# Nanobody swaps against protein-L-isoaspartate O-methyltransferase

How do you cover a helix and its neighbouring strand when greasy side chains, exposed backbone and opposite charges sit side by side? That was the problem at this site on protein-L-isoaspartate O-methyltransferase from the Bacteroidota/Chlorobiota group. All structures and binding changes here were computed, not measured.

Target: MARERQEMVVELKRYGISNARVLDAFLTVRRHLFVDAQSRPYAYSDNAMPIGFGQTISQPYTVAYMTSLLVERVPSGKVLEIGTGSGYQAAILAELGYRVYTIERIAGLYAAAGRVLDALGLPVHPRLGDGTLGWPEEAPFDGIIVTAAAPREPHTLMSQLAEGGVLVVPIGDLGSQQMTVIRRRGERFEHEIFHNFAFVPLCGREGWADNNE

Starting nanobody: EVQLVESGGGLVKPGGSLRLSCAASGFTFSNYRMAWFRQAPGKEREFVSAINQFGITEYADSVKGRFTISRDNAKNSLYLQMNSLRAEDTAVYYCAAVMLFGLRKLSPESFDYWGQGTLVTVSS

A model of the two together, with the target as the first chain:
Amino acid sequence: MARERQEMVVELKRYGISNARVLDAFLTVRRHLFVDAQSRPYAYSDNAMPIGFGQTISQPYTVAYMTSLLVERVPSGKVLEIGTGSGYQAAILAELGYRVYTIERIAGLYAAAGRVLDALGLPVHPRLGDGTLGWPEEAPFDGIIVTAAAPREPHTLMSQLAEGGVLVVPIGDLGSQQMTVIRRRGERFEHEIFHNFAFVPLCGREGWADNNE
Amino acid sequence: EVQLVESGGGLVKPGGSLRLSCAASGFTFSNYRMAWFRQAPGKEREFVSAINQFGITEYADSVKGRFTISRDNAKNSLYLQMNSLRAEDTAVYYCAAVMLFGLRKLSPESFDYWGQGTLVTVSS
């Protein structure tokens, strides 16, 4: 599948992803290993794909775009991911050389992502728990990336940013979210707002209610 | 606070067996990769065996087929069954832990938490 992965990277460039470090990470990380056998032939098309438990692996473009926002503002350091999901975003961050911390609320996804990341030798600090509360024991973080839609500004995660650190998060209701970058400047936060993207709901105490019935 | 407490060391004759235990507290045990290391007098600490969060095991070549690592997440305990012991197995044995998927290098600097060690002496 190396040819399909190379073609995916060519498409990312065409869509405006220009960061060479990001493009190299997408060329290196074997995305097809993060999906089930039935989905494997389609792993490198620019589509979100089901990974079970009502969750998806995000489109390659969405992952590359969010990763680029982070890399361009915080080129190195300690990064927290909220919503491990398949483990693909965490793998990309680990390949880029970040110290990666990741939180997943769904035990089945936590275990599946852990097996892939371990088999690939991609170092990631995992936690099974409520990602909306962040990881205060390991705070502060130079970057925080939220791979699921948040209903409102995530003040708990913002409080865990290091000085000059950034939080990349889609914010809004489930039908209309805006990709938002929030940078910490002392006691103040600077915001940049980008185009809407579709994400699975962020669930937890400071997110959407968990309706798993 | 995190604690790792080894037990089960002692004096044993060549060819004998021992079982080491490591009791863990102060963290969510099931989230950690666990390992055994050993240090003989005058030597550097060396890798013996590891077991990841999902039960996948690794062994140093010198102990393969003789030692068996296991974990019991319900009891927060790590074990090392040591069979067919040899004089060169004489060392202080350490329990170690790190909360990491995808560990690339099984060396002492890769682990965050350590026990105080338990002495194993293999002698005639």

Numbering is sequential along each chain, with no antibody scheme. Each round started from the best design so far, the parent sequence, and every swap was in the binder.

## Round 1: M99V, F101M, G102H

The predicted outcome of M99V, F101M and G102H was a loss of binding, so the parent sequence stayed. In the original CDR3, M99 lay against target P126 and W135, F101 nestled among target Y110, G114, L117 and P126, and the G102 backbone hydrogen-bonded to target D118. The variant could not be placed reliably, and no single swap could be blamed.

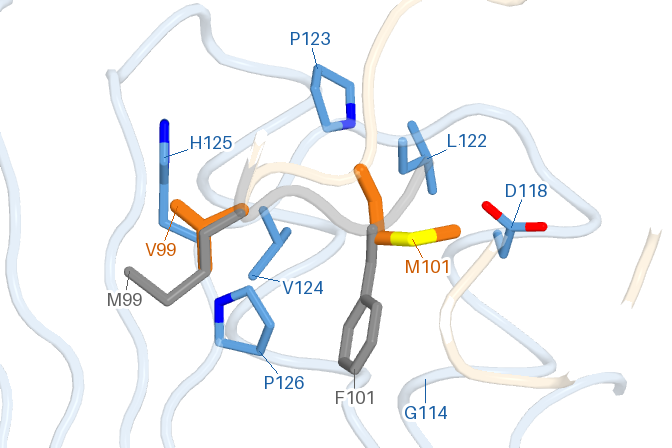
F101M and M99V overlaid on the parent's pose near target G114, V124 and P126, with old side chains gray, new ones orange and target residues blue. Only one of the repeated predictions is pictured each time, with dashes for its possible hydrogen bonds; the text counts only contacts that most of the models share.

## Round 2: N31E

With N31E, the binder outperformed the parent sequence in predicted binding, and the swap was kept. In CDR1, N31 had hydrogen-bonded to target Y110, whereas E31 only grazed target Y110 and L128. These contacts did not explain the gain.

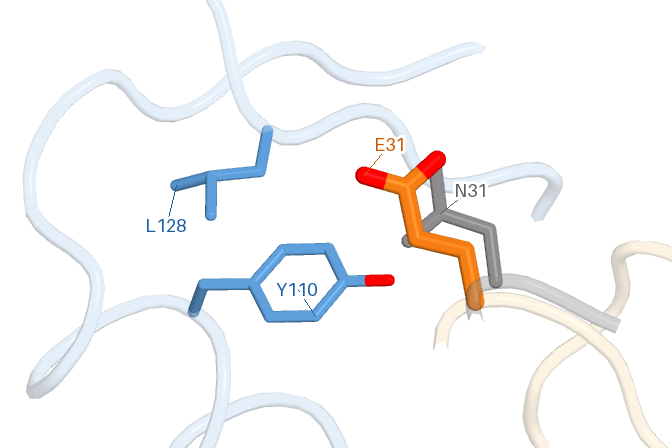
N31E beside target Y110 and L128.

## Round 3: R33Y, L100W, F101L

The R33Y, L100W, F101L variant was predicted to bind far less strongly and was dropped. R33 had formed a salt bridge with target D118, L100 had rested along target P123, V124 and H125, and F101 had spanned helix and strand. No dependable pose emerged. Losing the positive charge, crowding the strand or removing the ring at 101 could each have contributed.

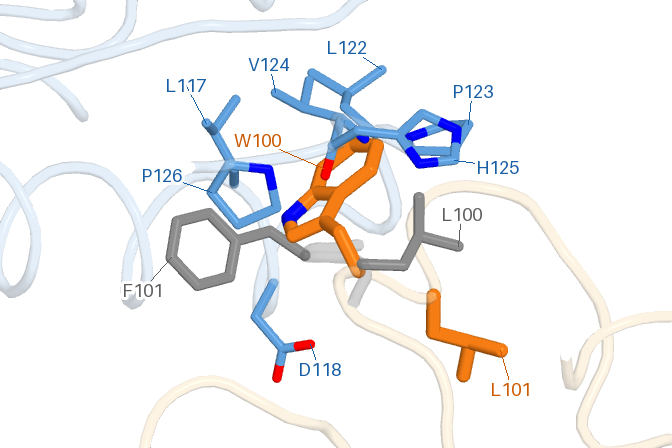
L100W and F101L overlaid on the parent's pose near target L117, P123 and H125.

## Round 4: F54M, M99E, F101M

F54M, M99E and F101M went in together, and predicted binding declined sharply, leaving the parent sequence in place. F54 in CDR2 had covered target A111, G114 and R115 on the helix. The new contacts were uncertain, but the variant gave up aromatic rings at 54 and 101 and put a charge where M99 had met nonpolar surface, all plausible costs.

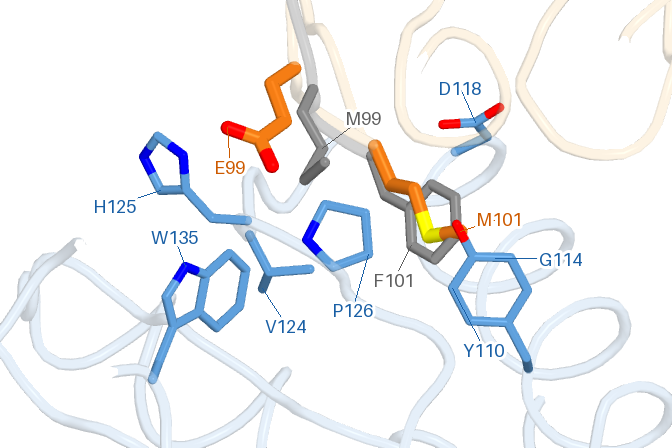
F101M and M99E with target Y110, P126 and W135.

## Round 5: F101W

F101W made for a better predicted binder and was carried forward. Tryptophan kept the contacts with target Y110, G114, L117 and P126, along with the main-chain hydrogen bond to target V124, and also reached target A113. The larger ring probably filled the space between helix and strand more completely.

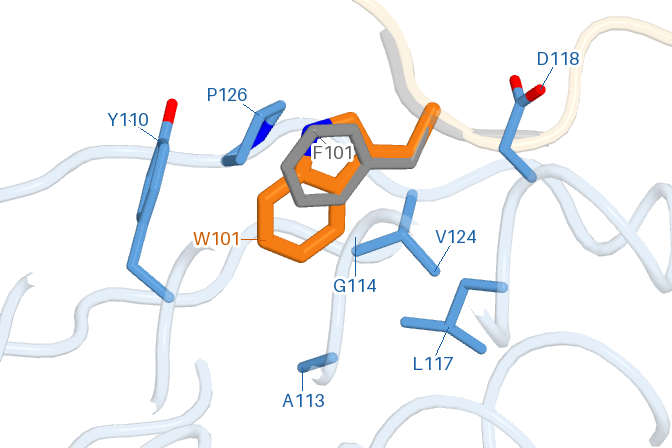
F101W among target Y110, A113, L117 and P126.

## Round 6: W101F, R104G, K105P

Carrying W101F, R104G and K105P, the binder was expected to attach far less firmly, and none was kept. R104 had leaned on target G121 and hydrogen-bonded to its backbone, while K105 had no steady partner. The variant's placement was unresolved. Beyond the smaller ring and missing arginine, adjacent glycine and proline may have reshaped CDR3.

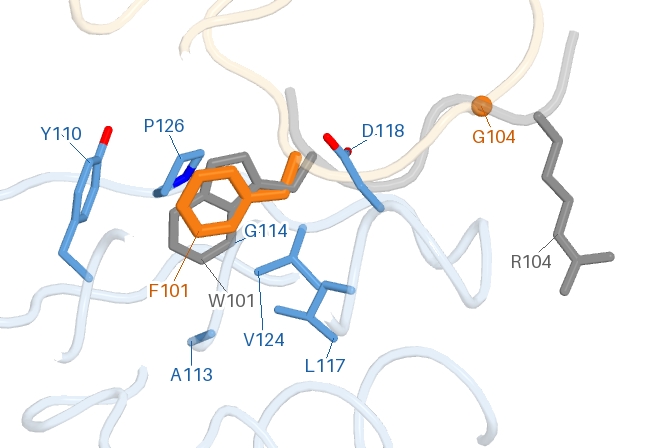
W101F and R104G with target A113, L117 and D118.

## Round 7: R33K, M99N, F111A

The computed result of R33K, M99N and F111A was weaker binding, so the parent sequence stood. K33 preserved the salt bridge to target D118. N99 traded methionine's contact with target W135 for hydrogen bonds to target H125 and P126. Binder position 111 had no lasting target contact either way. The contacts left the loss unexplained, though removing a large ring could have disturbed the loop's own support.

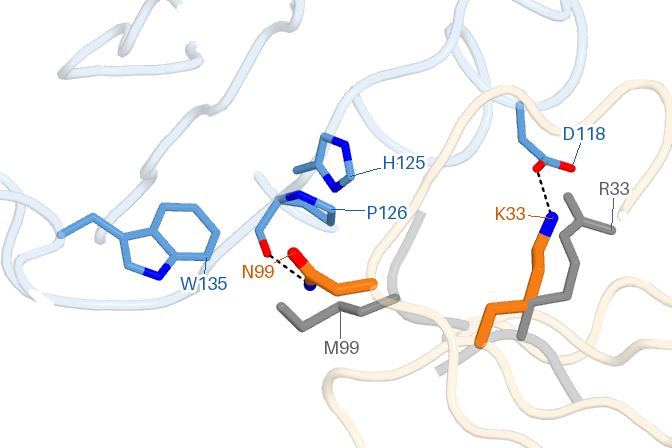
M99N and R33K with target D118, H125, P126 and W135.

## Round 8: M99N, E109K, S110D

With M99N, E109K and S110D, the binder beat the parent sequence in predicted binding and replaced it. N99 again left target W135, hydrogen-bonded through its backbone to target H125, and sat against target P126 while bonding to that residue's backbone. Binder positions 109 and 110 had no steady target contact before or after, and R104 shifted its hydrogen bond from the backbone of target G121 to that of L120. M99N had now appeared in both a loss and a gain, suggesting that the accompanying swaps mattered.

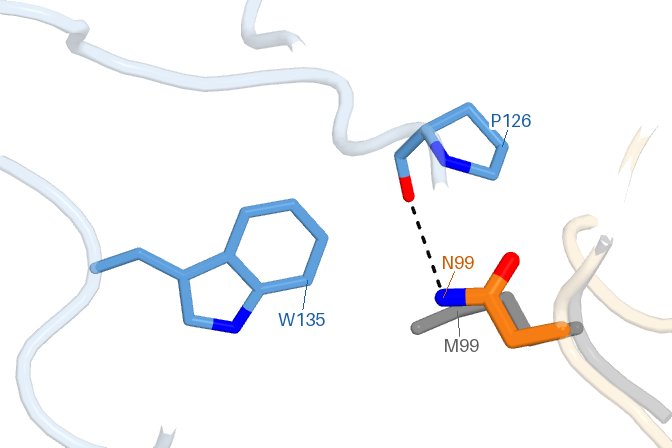
M99N beside target P126 and W135.

## Round 9: W101F

The W101F variant was predicted to bind less strongly, so W101 stayed. Phenylalanine held the main-chain bond to target V124 and most of the packing but no longer reached target A113. This mirrored round 5 and supported the idea that the extra ring surface helped.

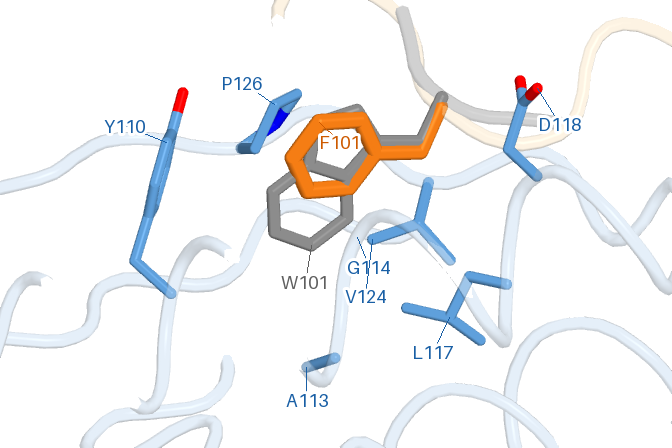
W101F among target Y110, A113, L117 and V124.

## Round 10: F54L, I56D, W101F

F54L, I56D and W101F came next, and modelled binding improved, making this the parent sequence. L54 kept the contacts with target G114 and R115 and added target Y110 and A111. Where I56 had no regular partner, D56 formed a salt bridge with target R115, though near the like charge of target D118. F101 lost target A113 but pressed against target V124.

Elsewhere, E31 gained a salt bridge with target R127, and N99 added a hydrogen bond to target H125 while losing its packing against P126. Since W101F alone had hurt, the CDR2 pair probably supplied the gain, but their shares could not be separated.

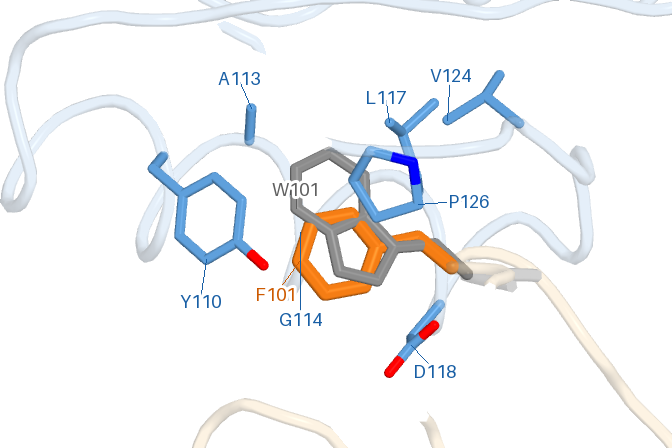
W101F with target A113, G114, V124 and P126.

## Round 11: F101L, G102R, L103N

F101L, G102R and L103N made for a much worse predicted binder and were discarded. F101 had bridged helix and strand, the G102 backbone had hydrogen-bonded to target D118 and L122, and L103 had only brushed target D118 and P123. No trustworthy pose was found. As in round 1, a bulky replacement for G102 may have blocked a close backbone approach, although both rounds also removed the ring at 101.

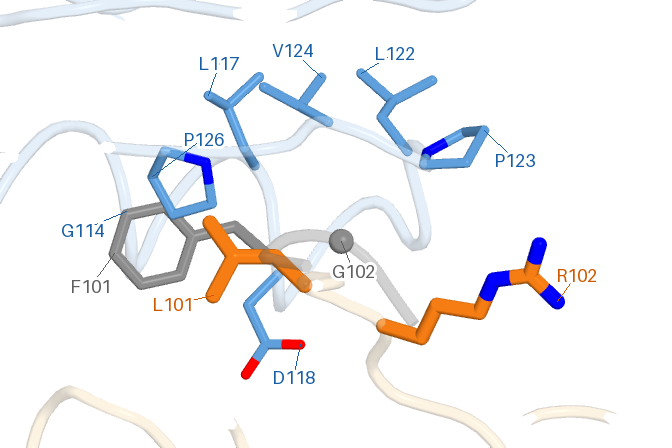
F101L and G102R near target L117, D118 and L122.

## Round 12: S30T, L54Y, L103V

Carrying S30T, L54Y and L103V, the binder was expected to attach less firmly, and the parent sequence remained. Positions 30 and 103 stayed at the fringe of the interface. Y54 lost target Y110, which binder Q53 picked up, and hydrogen-bonded to target D118 and the backbone of G114 and R115. G102 lost its bond to target L122. The new hydrogen bonds may not have repaid that loss and the cost of stripping water from a hydroxyl.

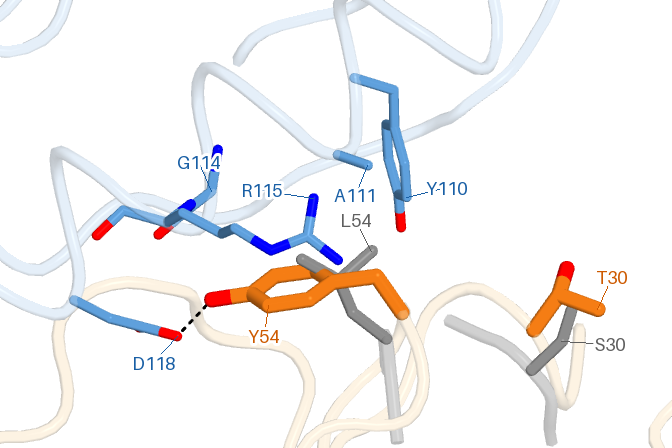
L54Y and S30T with target Y110, G114, R115 and D118.

## Round 13: N99M

The predicted effect of N99M on binding was essentially no change, and N99 was retained. Methionine lay against target H125 and W135 without asparagine's hydrogen bonds, while E31 lost packing with target R127 and F101 with target L117. Nonpolar contact apparently served about as well here, hinting that round 8's gain owed something to the swaps at 109 and 110.

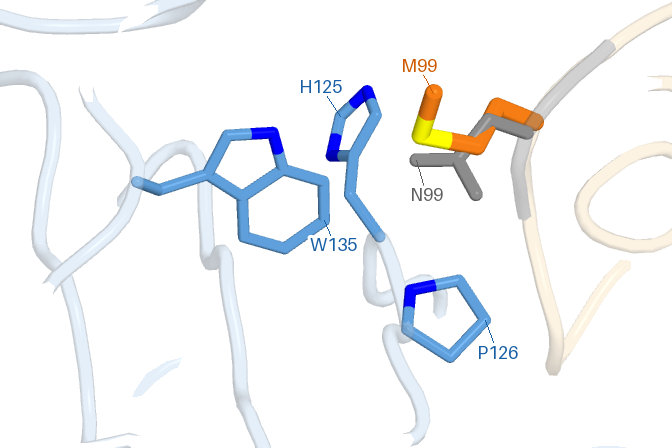
N99M beside target H125, P126 and W135.

## Round 14: N99Y

The N99Y variant was computed to bind far less strongly and was set aside. Tyrosine contacted target H125 and W135 and hydrogen-bonded to target R127, but asparagine's bonds disappeared and F101 lost target L117. Methionine had tolerated similar losses, so the rigid ring's bulk was a likelier cause.

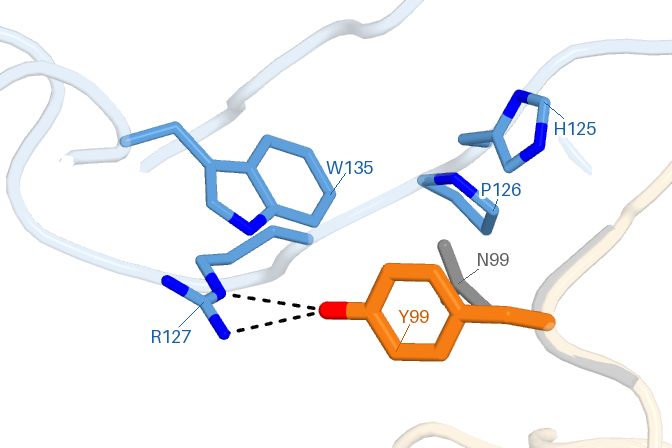
N99Y beside target H125, R127 and W135.

## Round 15: N99G

N99G left predicted binding about the same, so the parent sequence was unchanged. Glycine merely skimmed target V124, H125 and P126, without asparagine's hydrogen bonds. Those bonds apparently added little net benefit.

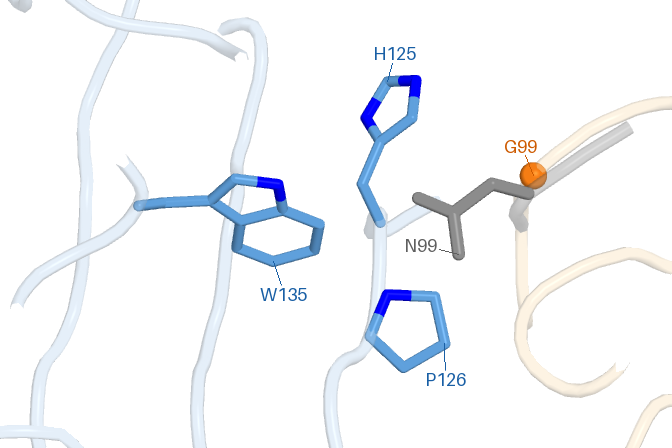
N99G beside target H125, P126 and W135.

## The best design and what the target wants

The round 10 design was best overall, with far better predicted binding than the start. It carried N31E, F54L, I56D, M99N, E109K and S110D.

Final nanobody: EVQLVESGGGLVKPGGSLRLSCAASGFTFSEYRMAWFRQAPGKEREFVSAINQLGDTEYADSVKGRFTISRDNAKNSLYLQMNSLRAEDTAVYYCAAVNLFGLRKLSPKDFDYWGQGTLVTVSS

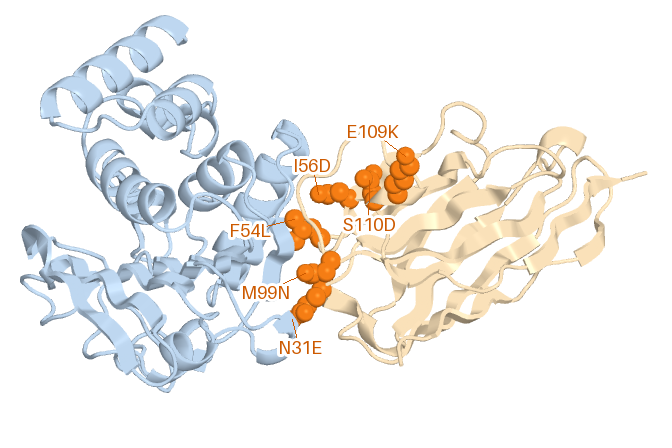
The final complex, with the target pale blue, the binder pale orange and side chains that differ from the start as orange spheres.

The predictions favored an aromatic residue at binder position 101, between the target's helix and strand, with its backbone bonded to target V124. Tryptophan beat phenylalanine in direct comparisons but was not tried with the final CDR2. Every improved design kept nonpolar L100, small G102 and R104 around it.

Along the helix, the favored arrangement had R33 and N52 engaging target D118, leucine at 54, and an acid at 56 facing target R115. An acid at 31 also helped and eventually paired with target R127. Position 99 accepted asparagine, methionine or glycine.

The predictions argued against tyrosine at 99. They also disfavored combinations containing a nonaromatic residue at 101, a bulky one at 102, tyrosine at 54, or a replacement for R33 or R104, although those swaps were never tested alone.